# Nanobody variants against the toxin RelE

The nanobody covers the exposed face of a helix and part of a neighbouring strand on RelE, a bacterial addiction module toxin. This surface mixes hydrophobic and charged side chains. All structures and binding outcomes described here are computational predictions, not measurements.

RelE sequence: MRIVETPVFSRRVAELLSDDEYRVLQLRLLHSPETGRVIVRTGGARKVRWALPRTGKSRGVRVIYYYAAADGVIYMLAAYAKTEQRDLTSSQKNALRMIIAGFVGLTGLASRLDTVSRANLHA

Starting nanobody: QLQLVESGGGLVQAGGSLRLSCTASGSYDGIGWFRQGPGKEREFVAYIFSDSDNTYYADSVKGRFTISRDNAKNTLYLQMNSLKSEDTAVYYCAAGPPGTAISLVWGKGTRVTVSS

The predicted pose of the binder on its target:
């Protein structure tokens, strides 16, 4: 099972989670790829929530991913703080659906997202 | 307020063995070990989730280290065999609280020194 990140996700997760926190998130998803709730009208994108223990502040983080079970791949698509955004917009959901349904196919999606710094994905 | 207390660190010769313990004061979603060697960033060692016996290891310790737990004592163990000088580090127990949220509570650490 592989994890593939979009460049936007890679930048955002580094801003929002420590390396150790992100490692545990990766392990959770590798262990239970379906742990995140499915987001309706996205073609199968999932959301997992992070509740921070406060040391001086409280914040929530949302991580959006897609589990391509047939390929054994988890695509990390977006990360954001709940103070920035509560829910995905209809435009963002449509963008996720188009990428996931893949006018280039799910196998082709891996190729486009595998260039981690170059994936052109909106969350 | 989950609290984690590590013990079992010490000085050991290369090729030797050591067992670390971590006692948790409450419930967790997952628990594991991280380490920080001299002049290095903290790195993942081993992890286990509360809902499974499946274990996860860093490549550098696979086959040499074994993570296990005693649920009756709420205690996590790291059995370290075939120790190498590069295993010298402060070893930290870390746990995520229950739920789908990811966050970590950290112990104070226990020092392991592997002499050649």
């Amino acid at each position: 099972m592989r994890i593939v990140e979009t460049p936007v996700f890679s930048r955002r997760v580094a801003e929002l989670l420590s390396d150790d926190e992100y490692r545990v998130l990766q392990l959770r998803l590798l262990h239970s790829p379906e742990t995140g709730r499915v987001i309706v009208r996205t073609g199968g994108a999932r959301k997992v929530r992070w509740a921070l223990p406060r040391t001086g502040k409280s914040r929530g983080v949302r991580v959006i991913y897609y589990y391509a079970a047939a390929d054994g791949v988890i695509y990390m698509l977006a990360a954001y703080a709940k103070t920035e955004q509560r829910d995905l917009t209809s435009s963002q959901k449509n963008a996720l659906r188009m990428i996931i349904a893949g006018f280039v196919g799910l196998t082709g999606l891996a190729s486009r997202l595998d260039t981690v710094s170059r994936a052109n994905l909106h969350a | 307020q989950l609290q984690l207390v590590e013990s079992g660190g010490g000085l050991v010769q290369a090729g030797g063995s050591l067992r670390l313990s971590c006692t948790a004061s409450g419930s967790y979603d997952g628990i594991g070990w991280f380490r920080q060697g001299p002049g290095k960033e903290r790195e993942f060692v081993a992890y286990i989730f509360s809902d499974s016996d499946n274990t996860y290891y860093a490549d550098s310790v696979k086959g040499r280290f074994t993570i296990s737990r005693d649920n009756a004592k709420n205690t996590l163990y790291l059995q370290m065999n075939s120790l190498k000088s590069e295993d010298t580090a402060v070893y930290y127990c870390a746990a995520g609280p229950p739920g789908t949220a990811i966050s970590l509570v950290w112990g104070k650490g226990t020092r392991v020194t592997v002499s050649s």

Numbering is sequential along each chain and follows no antibody scheme. On RelE, the helical part of the site runs from D20 to H31 and the strand from V48 to A51. Each step alters the working design, the best variant up to that point.

## 1. D29Y and D51Y

Together, D29Y and D51Y make the nanobody far less likely to bind, by the model. Both aspartates form salt bridges with RelE R28, and D51 also hydrogen-bonds to RelE H31. Bulky, neutral tyrosines cannot pair charges with arginine, which may explain why the variant has no reliable placement. The starting design is kept.

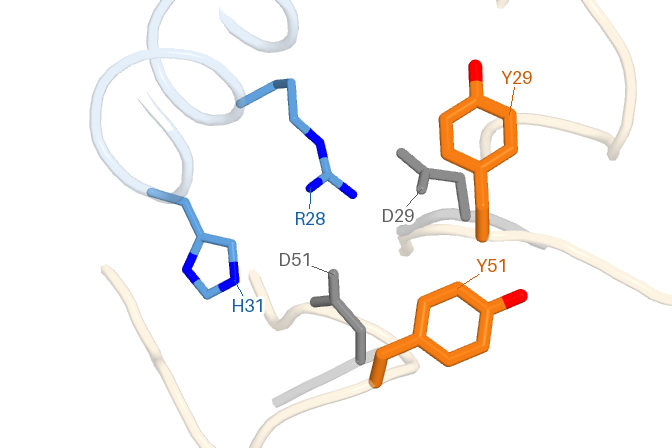
D29Y and D51Y are laid onto the earlier pose, with old side chains gray, new ones orange, and RelE R28 and H31 blue. Only one of the repeated predictions is pictured each time, with dashes for its possible hydrogen bonds; the description keeps to bonds found in a majority of the models.

## 2. N54D

The N54D variant outperforms the starting design in silico and becomes the working design. The nanobody shifts on the target, but residue 54 only grazes RelE H31 both before and after. Its own contacts do not explain the gain.

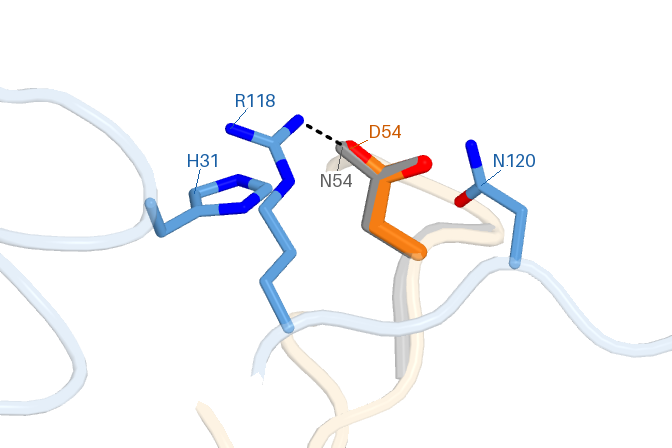
N54D is shown with RelE H31, R118 and N120, with the old binder laid onto the new pose.

## 3. F49D

With F49D, the model rates binding as much less likely, and the change is dropped. Nanobody F49 rests against L27, R28 and H31 on the RelE helix, whereas the variant cannot be placed with confidence. Aspartate probably removes a broad nonpolar contact while bringing a charge close to a leucine.

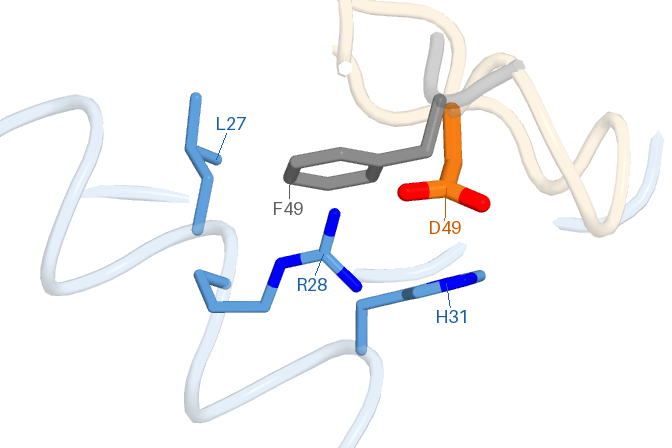
F49D is overlaid on the earlier pose beside RelE L27, R28 and H31.

## 4. D51Y

D51Y alone underperforms by a wide margin in silico and is not kept. In the working design, D51 hydrogen-bonds to RelE H31; with tyrosine, no dependable complex emerges. A short polar side chain seems to fit here better than a large ring. This change could account for step 1, leaving the effect of D29Y unknown.

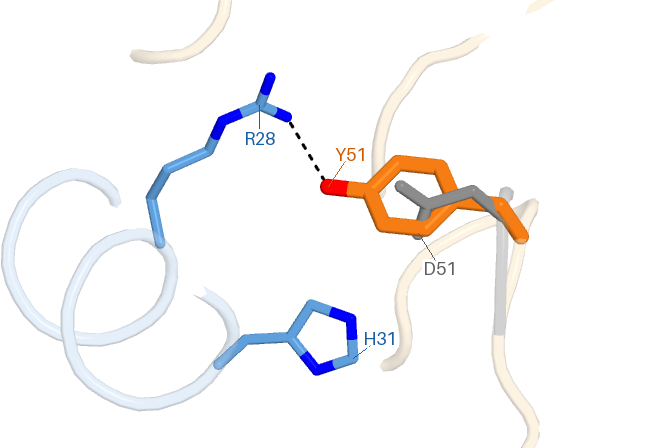
D51Y appears with RelE R28 and H31.

## 5. Y47K

Y47K leaves the nanobody far less likely to bind, by the model, so tyrosine stays. Its ring covers RelE V24 and L27, a hydrophobic patch on the helix. A flexible, charged lysine is presumably a poor partner for these side chains, and the variant's position on the target is uncertain.

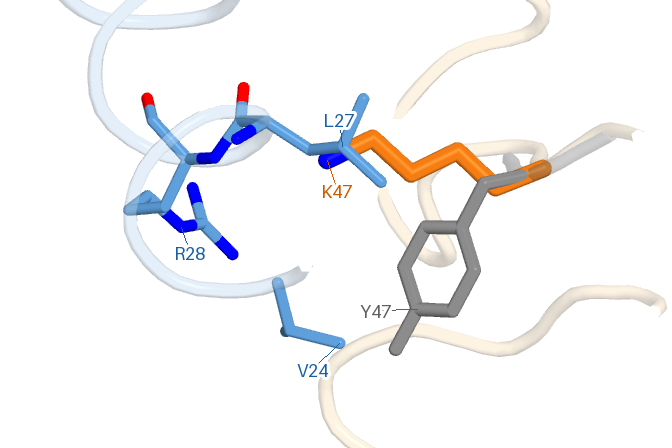
Y47K is laid onto the earlier pose with RelE V24, L27 and R28.

## 6. F49S and Y56L

The pair F49S and Y56L falls far below the working design in silico and is discarded. Both original rings lie against RelE L27 and H31, with F49 also reaching the target's R28 and Y56 hydrogen-bonding to its H31. No reliable pose remains. Loss of aromatic surface is a plausible cause, though the two changes cannot be separated.

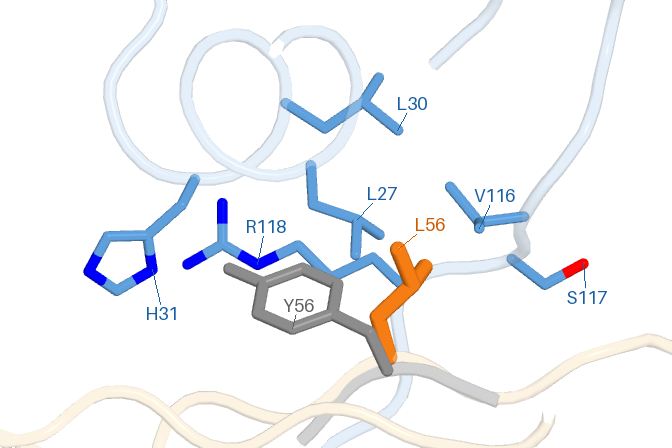
Y56L is overlaid on the earlier pose among RelE L27, L30, H31, V116, S117 and R118.

## 7. T100P

By the model, T100P makes binding more likely, and it joins the working design. Residue 100 remains peripheral, brushing RelE R49 instead of A51, but the pose shifts. Nanobody F34 gains contact with RelE V24, and nanobody R42 settles against RelE D20. The hydrogen bond to RelE H31 passes from nanobody Y56 to D54. Proline restricts the backbone and may help by shaping the loop.

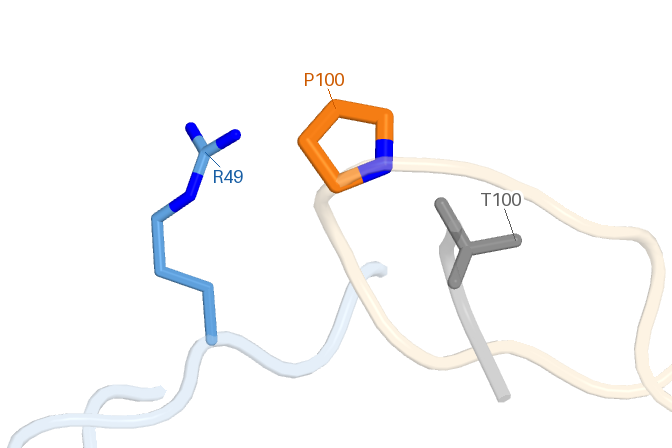
T100P is shown near RelE R49, with the old binder laid onto the new pose.

## 8. A101S and I102V

Combining A101S with I102V gives a variant that strongly underperforms in silico, and neither is retained. Nanobody A101 contacts RelE R49, while I102 meets RelE R28, V48 and W50 and forms backbone hydrogen bonds with the target's R49 and A51. In the variant, S101 hydrogen-bonds to the RelE A51 backbone, and V102 lies against RelE E21, L25 and W50. The lost backbone pairing may explain the decline.

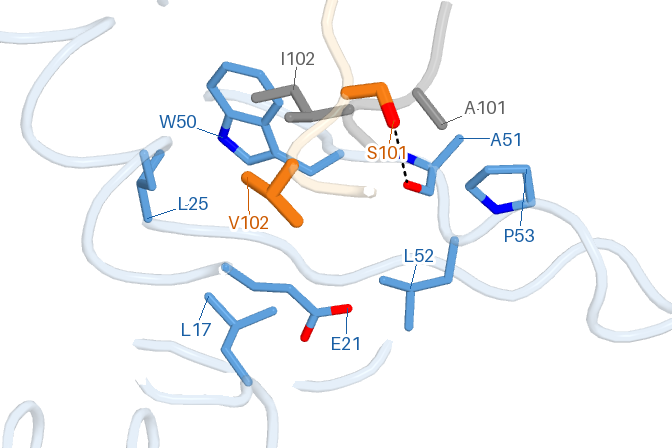
A101S and I102V appear with RelE E21, L25, W50 and A51, with the old binder laid onto the new pose.

## 9. F49H

The F49H variant is much less likely to bind, by the model, and is set aside. Phenylalanine's contacts with RelE L27, R28 and H31 give way to an uncertain pose. Histidine is aromatic but smaller and more polar, which suggests that a ring alone is insufficient here.

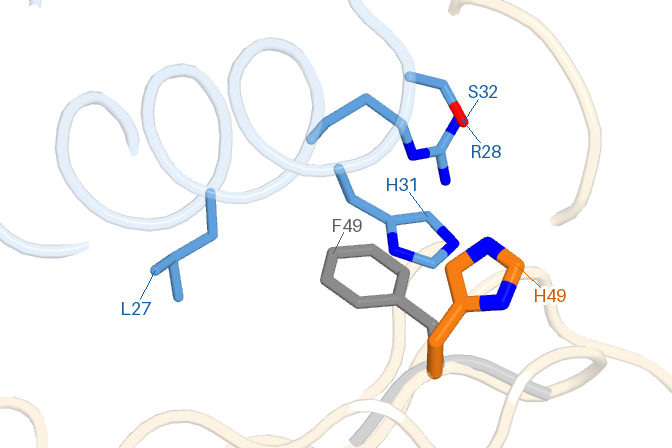
F49H is laid onto the earlier pose beside RelE L27, R28, H31 and S32.

## 10. S103F

S103F performs far worse in silico, so serine stays. Where serine only skims RelE W50 and A51, phenylalanine sits against RelE W50 and P53. However, nanobody D54 loses its hydrogen bond to RelE H31, and nanobody A101 loses its packing against RelE R49. Accommodating the ring may cost more elsewhere than it gains locally.

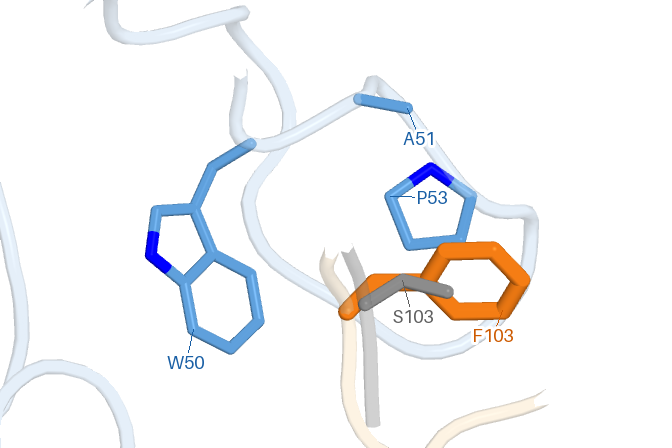
S103F is shown with RelE W50, A51 and P53.

## 11. A101L and I102L

With A101L and I102L, the nanobody outperforms the working design in silico, and both changes are carried forward. Residue 101 extends its reach from RelE R49 to W50 and A51 as well. L102 keeps isoleucine's contacts with RelE R28, V48 and W50, along with the backbone pairing, although nanobody L104 leaves RelE W50. Fuller coverage of the strand is a plausible benefit, but neither change is tested alone.

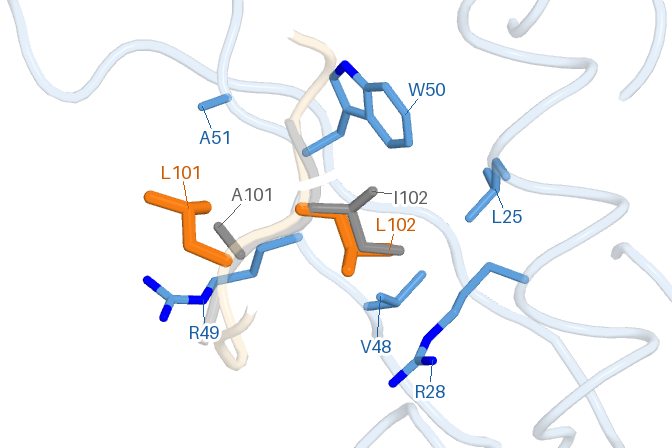
A101L and I102L appear among RelE L25, R28, V48, R49, W50 and A51.

## 12. F49N

F49N sharply lowers the modelled likelihood of binding and is dropped. Without the phenyl ring across RelE L27, R28 and H31, the nanobody has no convincing placement. Because asparagine is neutral, the result with aspartate in step 3 probably reflects more than charge.

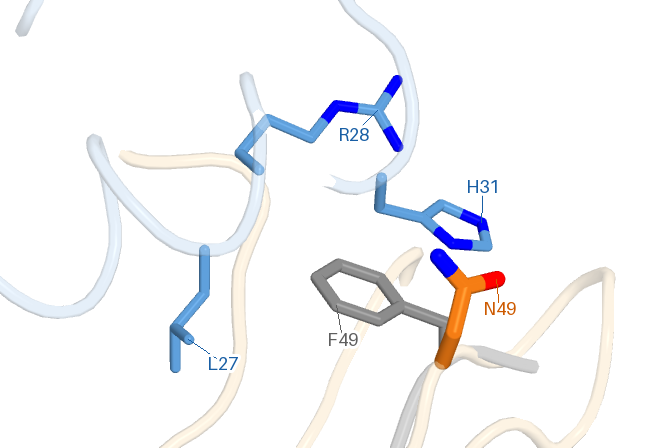
F49N is overlaid on the earlier pose with RelE L27, R28 and H31.

## 13. F49Y and L104W

F49Y with L104W underperforms heavily in silico, and the working design stands. F49 contacts RelE L27, R28 and H31, and L104 contacts RelE E21 and V24, but the variant's contacts cannot be assigned reliably. Either the added hydroxyl or the larger indole could crowd the helix.

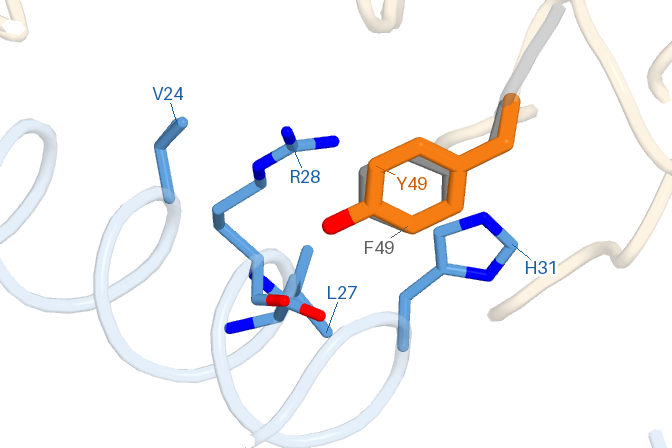
F49Y is laid onto the earlier pose near RelE V24, L27, R28 and H31.

## 14. L102E

The model finds L102E far less likely to bind, and leucine is retained. Glutamate gives up the packing against RelE R28, V48 and W50 and the backbone pairing, and merely brushes RelE W50 and A51. Other contacts rearrange: nanobody L101 leaves RelE R49, and nanobody Y56 replaces D54 in hydrogen-bonding to RelE H31. A carboxylate appears ill suited to this largely nonpolar niche, despite the nearby arginine.

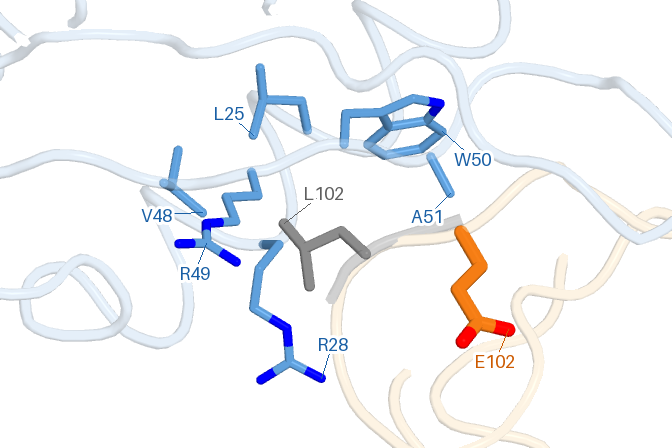
L102E is shown among RelE L25, R28, V48, R49, W50 and A51.

## 15. Y47L

Y47L trails the working design by a large margin in silico and is not adopted. Tyrosine spans RelE V24 and L27, whereas leucine reaches only L27. A regained contact between nanobody L104 and RelE W50 does not compensate. Taken with step 5, this suggests that position 47 needs the breadth of a ring as well as nonpolar character.

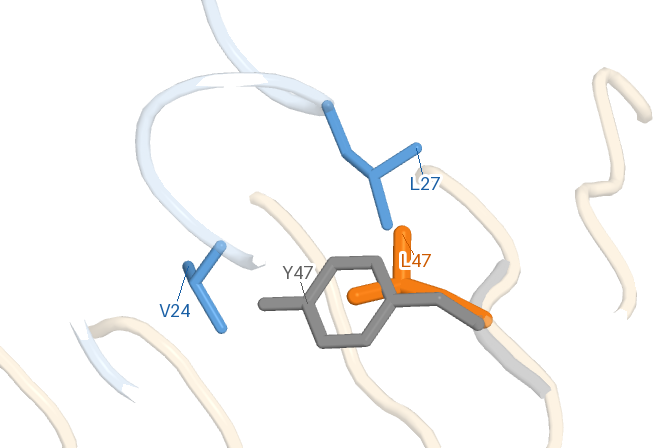
Y47L appears beside RelE V24 and L27.

## 16. F49E and S103R

Together, F49E and S103R make binding much less likely, by the model, and both are discarded. Charged side chains replace the ring on RelE L27, R28 and H31 and the serine near RelE W50 and A51, leaving no trustworthy pose. The other polar replacements at position 49 make F49E a likely contributor, but S103R may also matter.

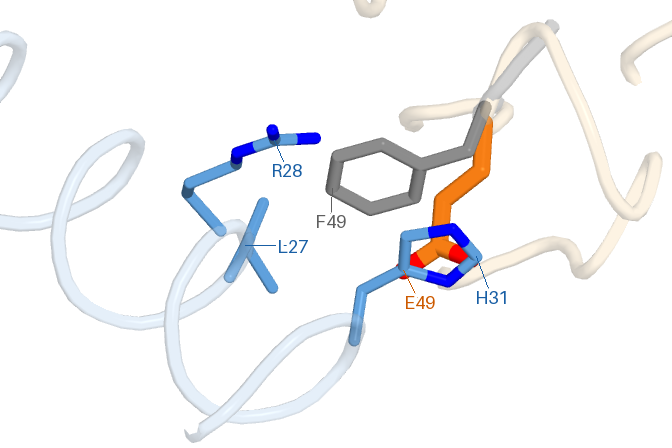
F49E is overlaid on the earlier pose beside RelE L27, R28 and H31.

## 17. L101I and L102Y

The variant with L101I and L102Y performs about level with the working design in silico, so the leucines stay. I101 contacts RelE R49 and A51 but no longer W50. Y102 preserves leucine's contacts and backbone pairing, and also touches and hydrogen-bonds to RelE T35. At RelE D20, nanobody L104 gains packing while R42 loses it. Position 102 seems able to hold a larger ring, with no net gain in this combination.

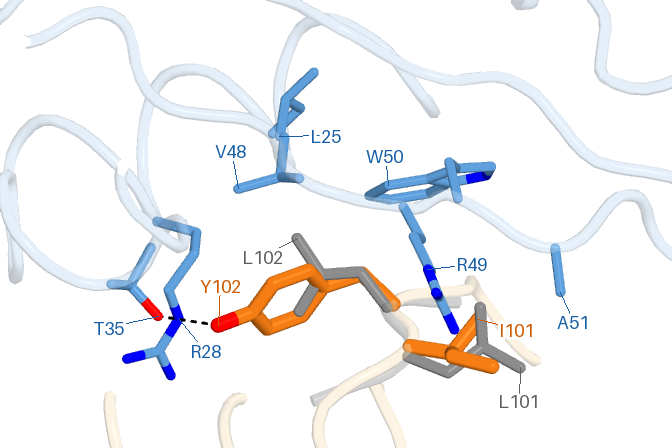
L101I and L102Y are shown with RelE R28, T35, V48, R49, W50 and A51.

## 18. D54N

Reversing the earlier change with D54N leaves the nanobody about as likely to bind, by the model, and D54 is kept. Aspartate lies against RelE H31 and hydrogen-bonds to it, while asparagine makes only glancing contact. Nanobody L104 also regains RelE W50. The hydrogen bond appears dispensable here, and the benefit in step 2 may depend on the surrounding sequence.

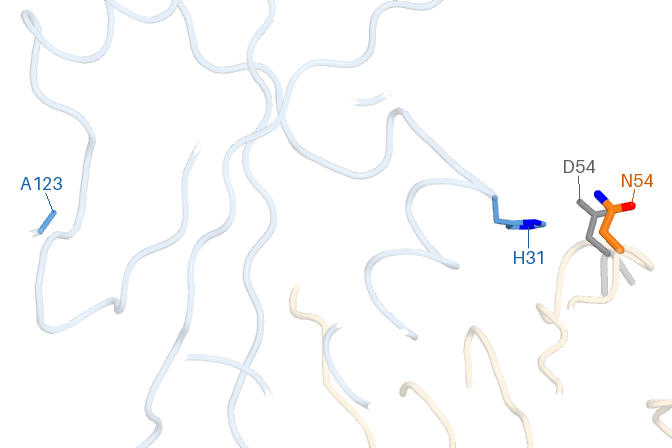
D54N appears with RelE H31 and A123.

## 19. Y56A

Y56A greatly underperforms in silico and is not kept. Tyrosine rests against RelE L27, which alanine scarcely reaches, and renewed contact between nanobody L104 and RelE W50 does not offset the loss. Since Y56 no longer hydrogen-bonds to RelE H31 in the working design, its value probably lies in covering the leucine.

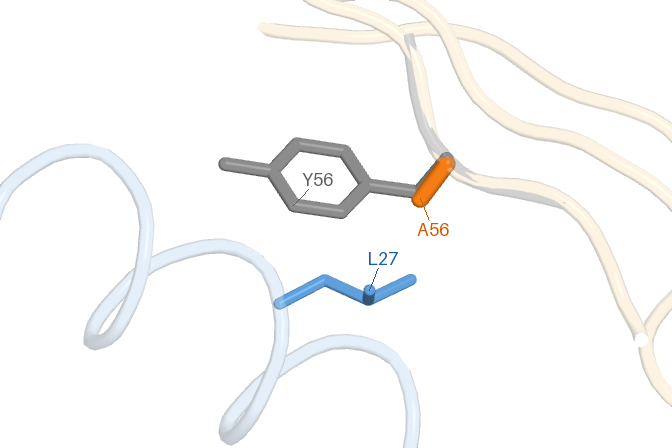
Y56A is shown beside RelE L27, with the old binder laid onto the new pose.

## The resulting design and the preferences of RelE

The best design overall comes from step 11 and carries N54D, T100P, A101L and I102L. By the model, it is far more likely to bind than the starting nanobody, and its interface is predicted with confidence.

Final nanobody: QLQLVESGGGLVQAGGSLRLSCTASGSYDGIGWFRQGPGKEREFVAYIFSDSDDTYYADSVKGRFTISRDNAKNTLYLQMNSLKSEDTAVYYCAAGPPGPLLSLVWGKGTRVTVSS

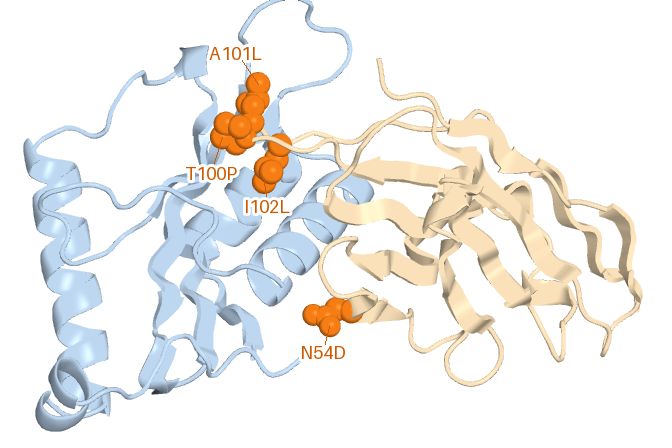
The whole final complex shows RelE in pale blue and the nanobody in pale orange, with side chains that differ from the start as orange spheres.

On the RelE helix, the predictions favor aromatic cover over V24, L27, R28 and H31, supplied by nanobody Y47, F49 and Y56. Polar contacts border these rings: nanobody D29 pairs with RelE R28, nanobody R42 with RelE D20, and nanobody D51 hydrogen-bonds to RelE H31. Nanobody F34, F44 and W106 add packing along the helix, although they, like R42, are never varied. Position 54 accepts aspartate or asparagine in the final design.

Along the RelE strand, the predictions favor a nanobody loop with proline at 100 and sizeable hydrophobic side chains at 101 and 102, either two leucines or isoleucine with tyrosine. Both combinations keep the backbone of residue 102 paired with RelE R49 and A51.

The predictions argue against smaller or more polar replacements for the nanobody rings at 47, 49 and 56, a negative charge at 102, and bulky rings at 51 or 103. They favor keeping the helix covered and the strand paired over adding local contacts that disturb either.